# Fitting a nanobody to ribosomal protein eL30

The starting design is a nanobody (VHH) that sits against a helix and a neighbouring loop of eL30, a protein of the large ribosomal subunit from Ascaridoidea. All structures and binding outcomes described here come from computation, not measurement.

Target sequence: MVMSESSLFLFLLRFQKKSAENINARLAMVMKSGKYCLGYKQTLKTLRAGKARLVIIANNTPPLRKSEIEYYAMLAKAGVHHYNGNNIELGTACGKLFRVCTMSIIDPGDSDIIRSMPSESA

Starting nanobody: QVQLQESGGGLEQPGGSLRLSCATSGVTDGILLVGWYRQAPGKQRELVATFFPSGNRLYADFVEGRFTISRDNAKNTVYLQMNGLRPEDTAVYYCHAAEDSGSGDLLNHYWGQGTQVTVSS

Residues are numbered sequentially along each chain, not by an antibody scheme. Of the nanobody's binding loops, CDR1 and CDR2 cover the target helix. Binder L32 rests on target I88, F52 lies across target I88, E89 and T92, and L58 meets target T92 and A93. Binder S54 and N56 hydrogen-bond to target E89.

CDR3 follows the target loop. Binder D100 forms a salt bridge with target R99, and the backbone of D105 hydrogen-bonds to that arginine's backbone. Binder L107 leans on target F98, while H109 touches target L97 and hydrogen-bonds to its backbone.

Each step edits the baseline, meaning the best design so far, and is compared with it. Edits always refer to binder residues.

## The target's helix and loop

What does T50S/L107Y do, with one edit in CDR2 and one in CDR3? It is predicted to be helpful and becomes the baseline. Where leucine met only target F98, tyrosine spreads across target L97, F98 and R99. Binder position 50 only grazes target T92 before and after, while binder L32 loses contact with target I88, and L58 with target T92. A broad aromatic ring plausibly suits this surface of leucine, phenylalanine and arginine, though the two edits' effects cannot be separated.

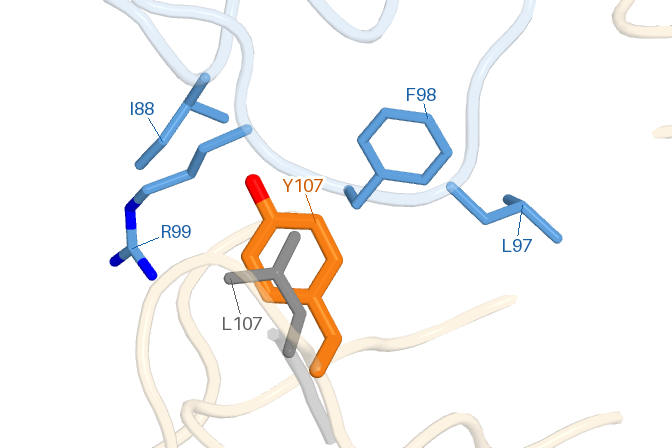
L107Y is shown with target I88, L97, F98 and R99, with the old side chain in gray, the new one in orange and the target's residues in blue. Dashes in these pictures mark polar contacts in a single prediction; the text follows the consensus of the predictions, so the two can differ.

How does L33V/N56I/Y107R, spread over all three CDRs, fare? Predicted affinity is far lower, and the baseline stays. The variant cannot be placed reliably on the target, so only the old contacts offer clues. Isoleucine cannot make the side-chain hydrogen bond from binder N56 to target E89, arginine replaces the ring covering the target loop, and valine shortens a residue that just reached target I88 and T92. Any of these could contribute.

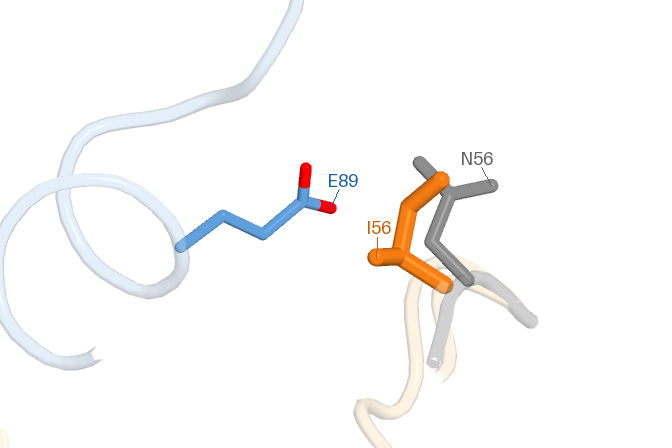
N56I appears beside target E89, with the variant laid onto the earlier design's pose.

What happens with F52L/P53V/L58I in CDR2? The set is predicted to be very harmful and is dropped, with no dependable binding pose emerging. In the baseline, binder F52 covers target I88, E89 and T92, P53 touches target I88, and L58 touches target A93. All the replacements are hydrophobic, which suggests that shape matters here too, perhaps the flat ring or the backbone restraint of proline.

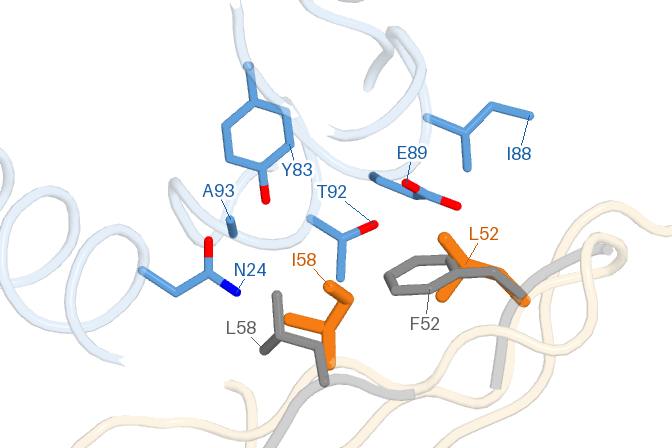
L58I and F52L are shown with target N24, Y83, I88, E89, T92 and A93.

## CDR3 along the target loop

What follows from E99R/H109N in CDR3? Predicted affinity is higher, and both edits are carried forward. Asparagine keeps histidine's contact with target L97 and its hydrogen bond to that residue's backbone. Binder H96 and W111 now also close against target L97, possibly because the smaller side chain allows a snugger fit. Binder position 99 has no lasting target contact in either form, although its charge reversal could act indirectly.

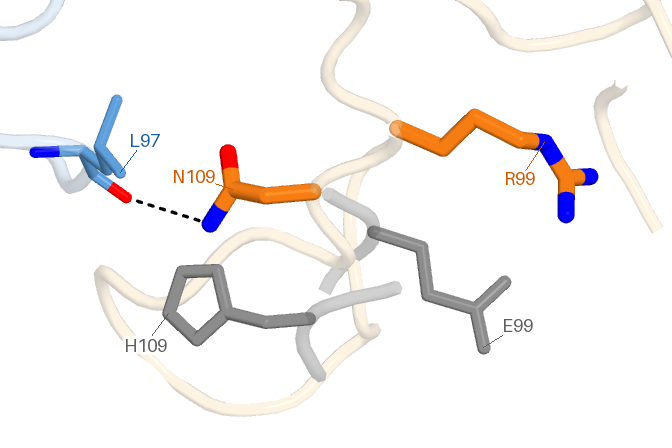
The binder edits H109N and E99R are shown with target L97.

Does A98G/G104P/L106R, in the same loop, change the prediction? It is predicted to be helpful and gives a new baseline. Binder L106 only brushed target F98 and R99, whereas R106 makes a backbone hydrogen bond with target R99. Binder S103 gains such a bond too, while D105 keeps its backbone bond but stops packing against that arginine. Binder position 98 has no steady contact, and 104 still only skims target R99. Glycine loosens a backbone and proline restricts it, so the set may work by reshaping CDR3.

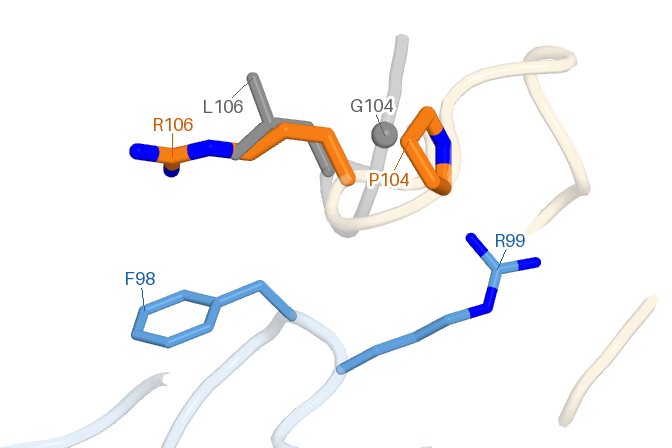
L106R and G104P are drawn with target F98 and R99.

## Where CDR2 and CDR3 meet the target

What is the effect of S50I/Y107F? Predicted affinity is far lower, so neither edit is kept. Binder I50 now presses on target T92, which serine hardly reached, and F107 retains tyrosine's contacts with target L97, F98 and R99. These contacts do not explain the drop. Isoleucine may be too bulky here, or the hydroxyl removed at either position may matter.

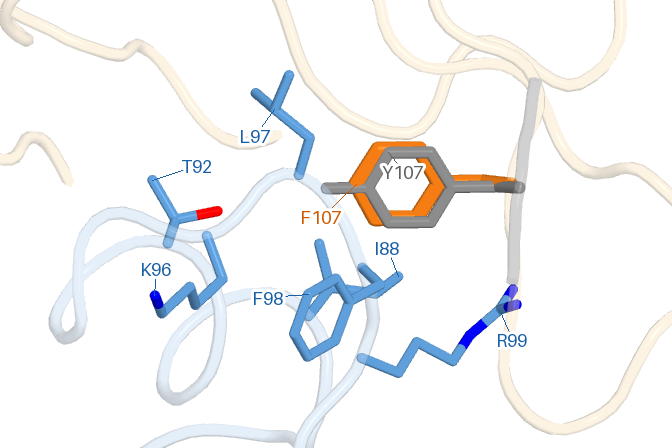
Y107F is shown among target I88, T92, K96, L97, F98 and R99.

How does the design respond to S50G/S103Q/D105A? These edits are predicted to be very harmful and are discarded. The variant has no trustworthy pose. In the baseline, binder S50 lies at the edge of target T92, while S103 and D105 make backbone hydrogen bonds with target R99. The replacements still have the backbone groups for such bonds, so altered loop shape or the loss of aspartate's charge may be responsible.

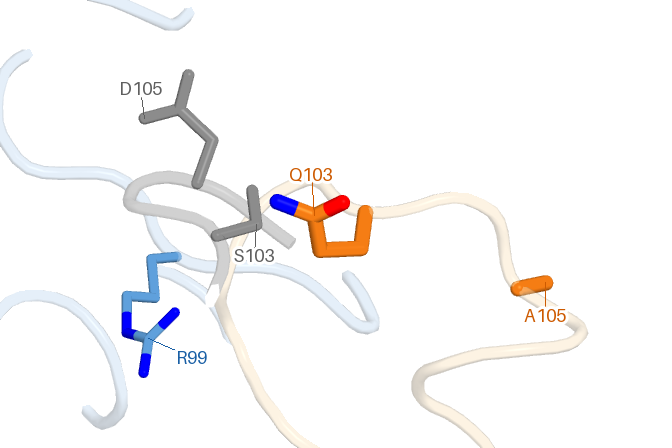
D105A and S103Q appear with target R99, with the variant superimposed on the earlier design's pose.

What about Y107R/N109L, both in CDR3? Predicted affinity falls sharply, and the baseline is unchanged. Again the new contacts are unknown because the placement is uncertain. Both original residues touched target L97. Leucine cannot reproduce asparagine's side-chain hydrogen bond to its backbone, and arginine would bring positive charge close to target R99, so both edits may disturb the same patch.

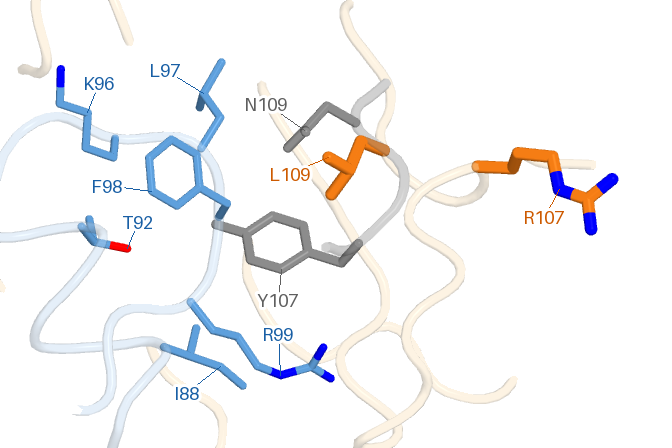
Y107R and N109L are overlaid on the earlier design's pose, with target I88, T92, K96, L97, F98 and R99.

## Around target E89 and T92

Where does N56R/S103Y leave the design? It is predicted to be harmless but brings no clear gain, so it is not adopted. In CDR2, binder R56 forms a salt bridge with target E89 in place of asparagine's hydrogen bond and packing. In CDR3, Y103 preserves the backbone bond with target R99. Target E89 appears to accept either a neutral or a positively charged polar partner.

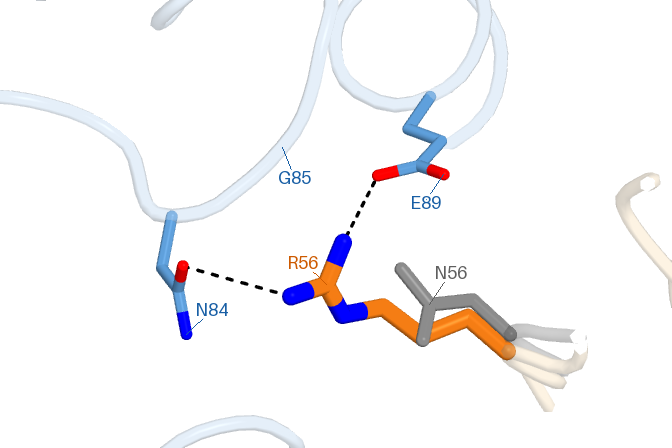
N56R is shown with target N84, G85 and E89.

What comes of pairing CDR1 and CDR3 edits in L33Q/N109M? The pair is predicted to be very harmful and is set aside. Binder position 33 trades packing against target I88 for a hydrogen bond to target T92. Binder M109 still touches target L97 but loses the bond to its backbone, and binder H96 loses its contact there. The swaps may mismatch both sites, removing a nonpolar partner from an isoleucine and a polar partner from a backbone group.

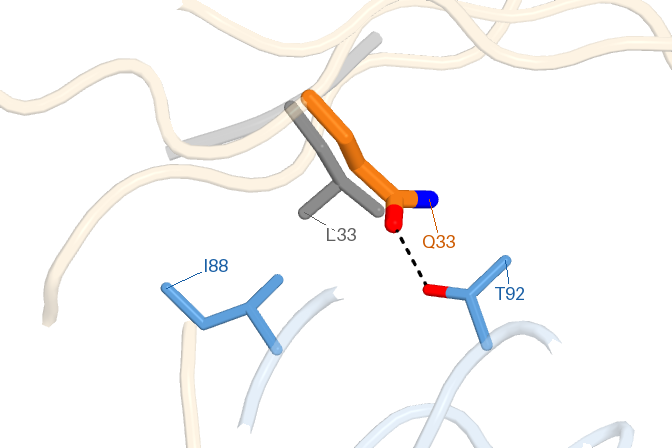
L33Q is drawn beside target I88 and T92.

How does S54L/L58I in CDR2 compare with the baseline? Its predicted affinity is lower, and it is not retained. Binder L54 gives up serine's hydrogen bond to target E89 and finds no steady contact instead. Binder I58 keeps target T92 and A93 and adds E89, while binder L33 comes away from target I88. The added packing may be a poor substitute for a polar partner to the charged glutamate.

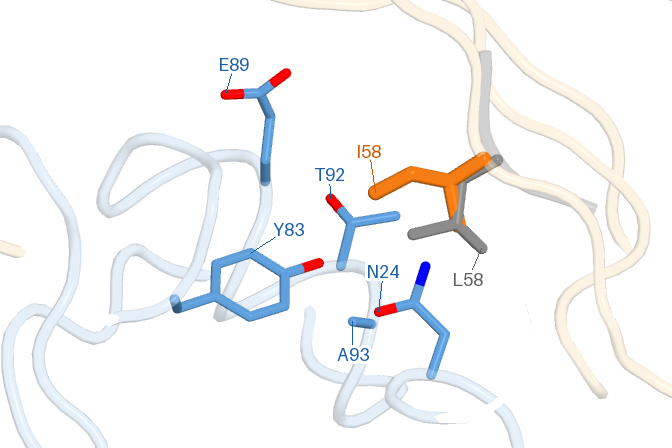
L58I appears with target N24, Y83, E89, T92 and A93.

## Around target L97, F98 and R99

What does R99A/R106E/Y107L do in CDR3? It is predicted to be harmful, and the baseline stands. Binder L107 retains target F98 and R99 but no longer reaches L97. Binder E106 keeps the backbone bond with target R99, and binder position 99 still makes no steady contact. Reduced coverage of the target loop is a plausible cause, though CDR3 also becomes more negative.

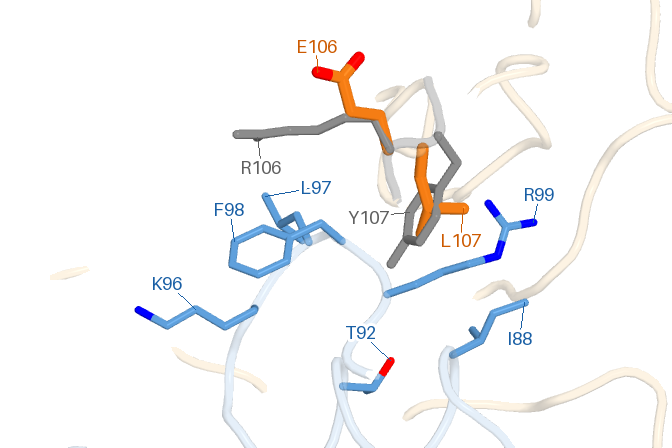
Y107L and R106E are shown with target I88, T92, K96, L97, F98 and R99.

And how does R57T/S103R/Y107L fare? Predicted affinity is lower, so the edits are dropped. Binder L107 now touches target I88 and F98, leaving L97 and R99. Binder R103 loses serine's backbone bond with target R99, perhaps through repulsion between like charges. Position 57 in CDR2 has no steady contact either way, and a new contact between binder L33 and target T92 apparently does not compensate.

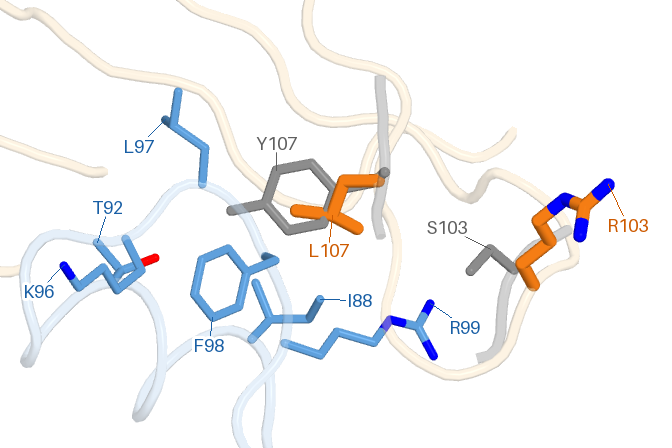
Y107L and S103R are drawn with target I88, T92, K96, L97, F98 and R99.

What if S103R/Y107L is made without the CDR2 edit? This too is predicted to be harmful and is not kept. Binder L107 again meets target I88 and F98, and R103 only grazes target R99. R57T is therefore not needed for the decline. Y107L is common to this step and the previous two, which points toward the loss of tyrosine without isolating it.

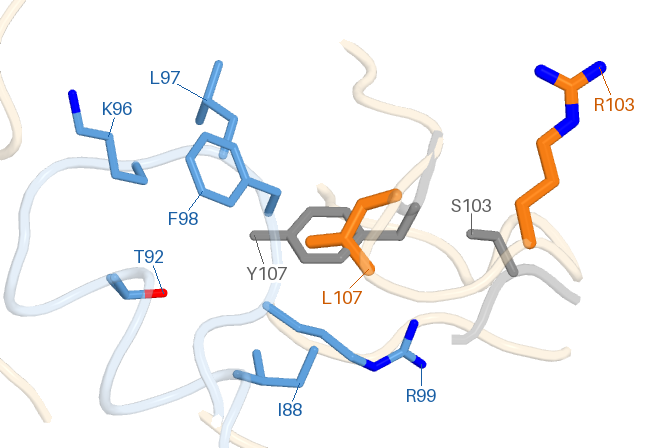
The pair Y107L and S103R appears among target I88, T92, K96, L97, F98 and R99.

What results from G30S/S103Y/Y107R? Predicted affinity is much lower, leaving the baseline in place. Binder R107 hydrogen-bonds to the backbones of target K96 and L97 and still touches L97, but gives up F98 and R99. Binder positions 103 and 105 lose their backbone bonds with target R99, while position 30 in CDR1 makes no steady contact before or after. Since S103Y was tolerated alongside N56R, arginine at 107 is the likelier cause.

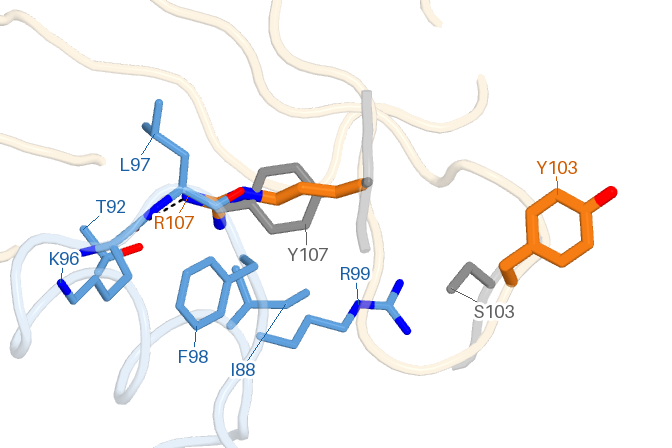
Y107R and S103Y are shown beside target I88, T92, K96, L97, F98 and R99.

## The centre and rim of the interface

How does F52L/D100P affect the design? It is predicted to be very harmful and is rejected. No reliable pose is found. Leucine removes the CDR2 ring that spanned target I88, E89 and T92, while proline removes the CDR3 charge that paired with target R99 and constrains the backbone. The hold on both helix and loop may suffer at once.

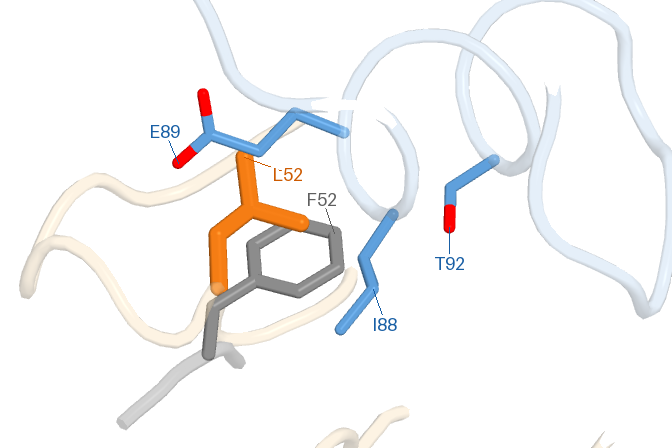
F52L is shown with target I88, E89 and T92.

What does D29G/R57T/S103E change? It is predicted to be harmless, with about the same affinity, and the baseline is retained. Binder positions 29 in CDR1 and 57 in CDR2 have no steady target contacts in either form. Binder E103 keeps the backbone bond with target R99, although S54 loses its hydrogen bond to target E89. This suggests that the edited positions have some freedom and that the S54 bond is not essential.

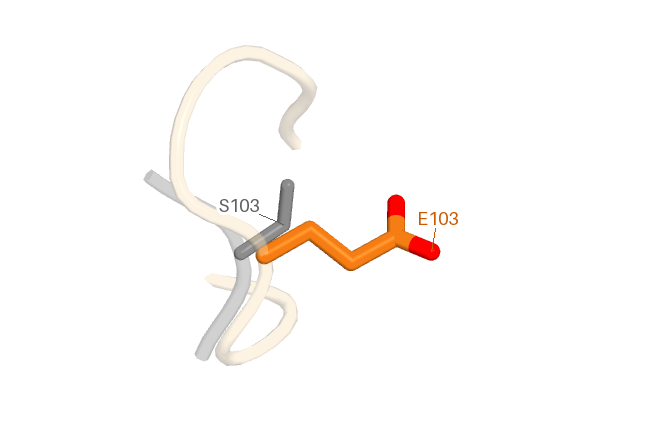
S103E is shown with no target residue close enough to be drawn.

## The whole interface

The best design is the baseline reached at the fifth step, carrying T50S/A98G/E99R/G104P/L106R/L107Y/H109N. Its predicted affinity is far higher than that of the start, and its interface is modelled with confidence. The binder's framework also takes part: Y37 and W111 touch target L97, L47 meets target T92, and D61 rests against target A25.

Final nanobody: QVQLQESGGGLEQPGGSLRLSCATSGVTDGILLVGWYRQAPGKQRELVASFFPSGNRLYADFVEGRFTISRDNAKNTVYLQMNGLRPEDTAVYYCHAGRDSGSPDRYNNYWGQGTQVTVSS

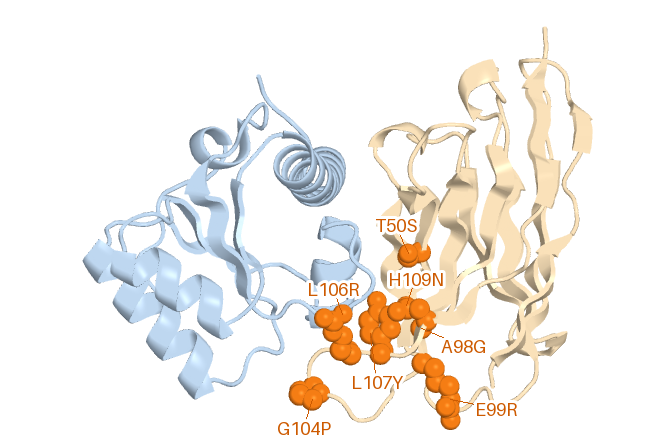
The whole final complex is shown with the target in pale blue, the binder in pale orange and the side chains that differ from the start as orange spheres.

Because every step combines edits, the preferences at single positions are inferences. On the target helix, the predictions favor nonpolar cover for I88, T92 and A93, supplied by the binder's aromatic F52 and leucines at 32, 33 and 58. Target E89 suits polar partners, such as binder S54 and either asparagine or arginine at 56.

On the target loop, they favor binder Y107 across target L97, F98 and R99, and a compact hydrogen-bonding residue such as N109 at the backbone of target L97. Target R99 is best served by the acidic binder D100 and a CDR3 shaped to offer backbone hydrogen bonds at 103, 105 and 106.

The predictions disfavor combinations that replace binder F52 or Y107, put a hydrophobic side chain at 54, 56 or 109, make 33 polar, or exchange the small serine at 50 for isoleucine or glycine.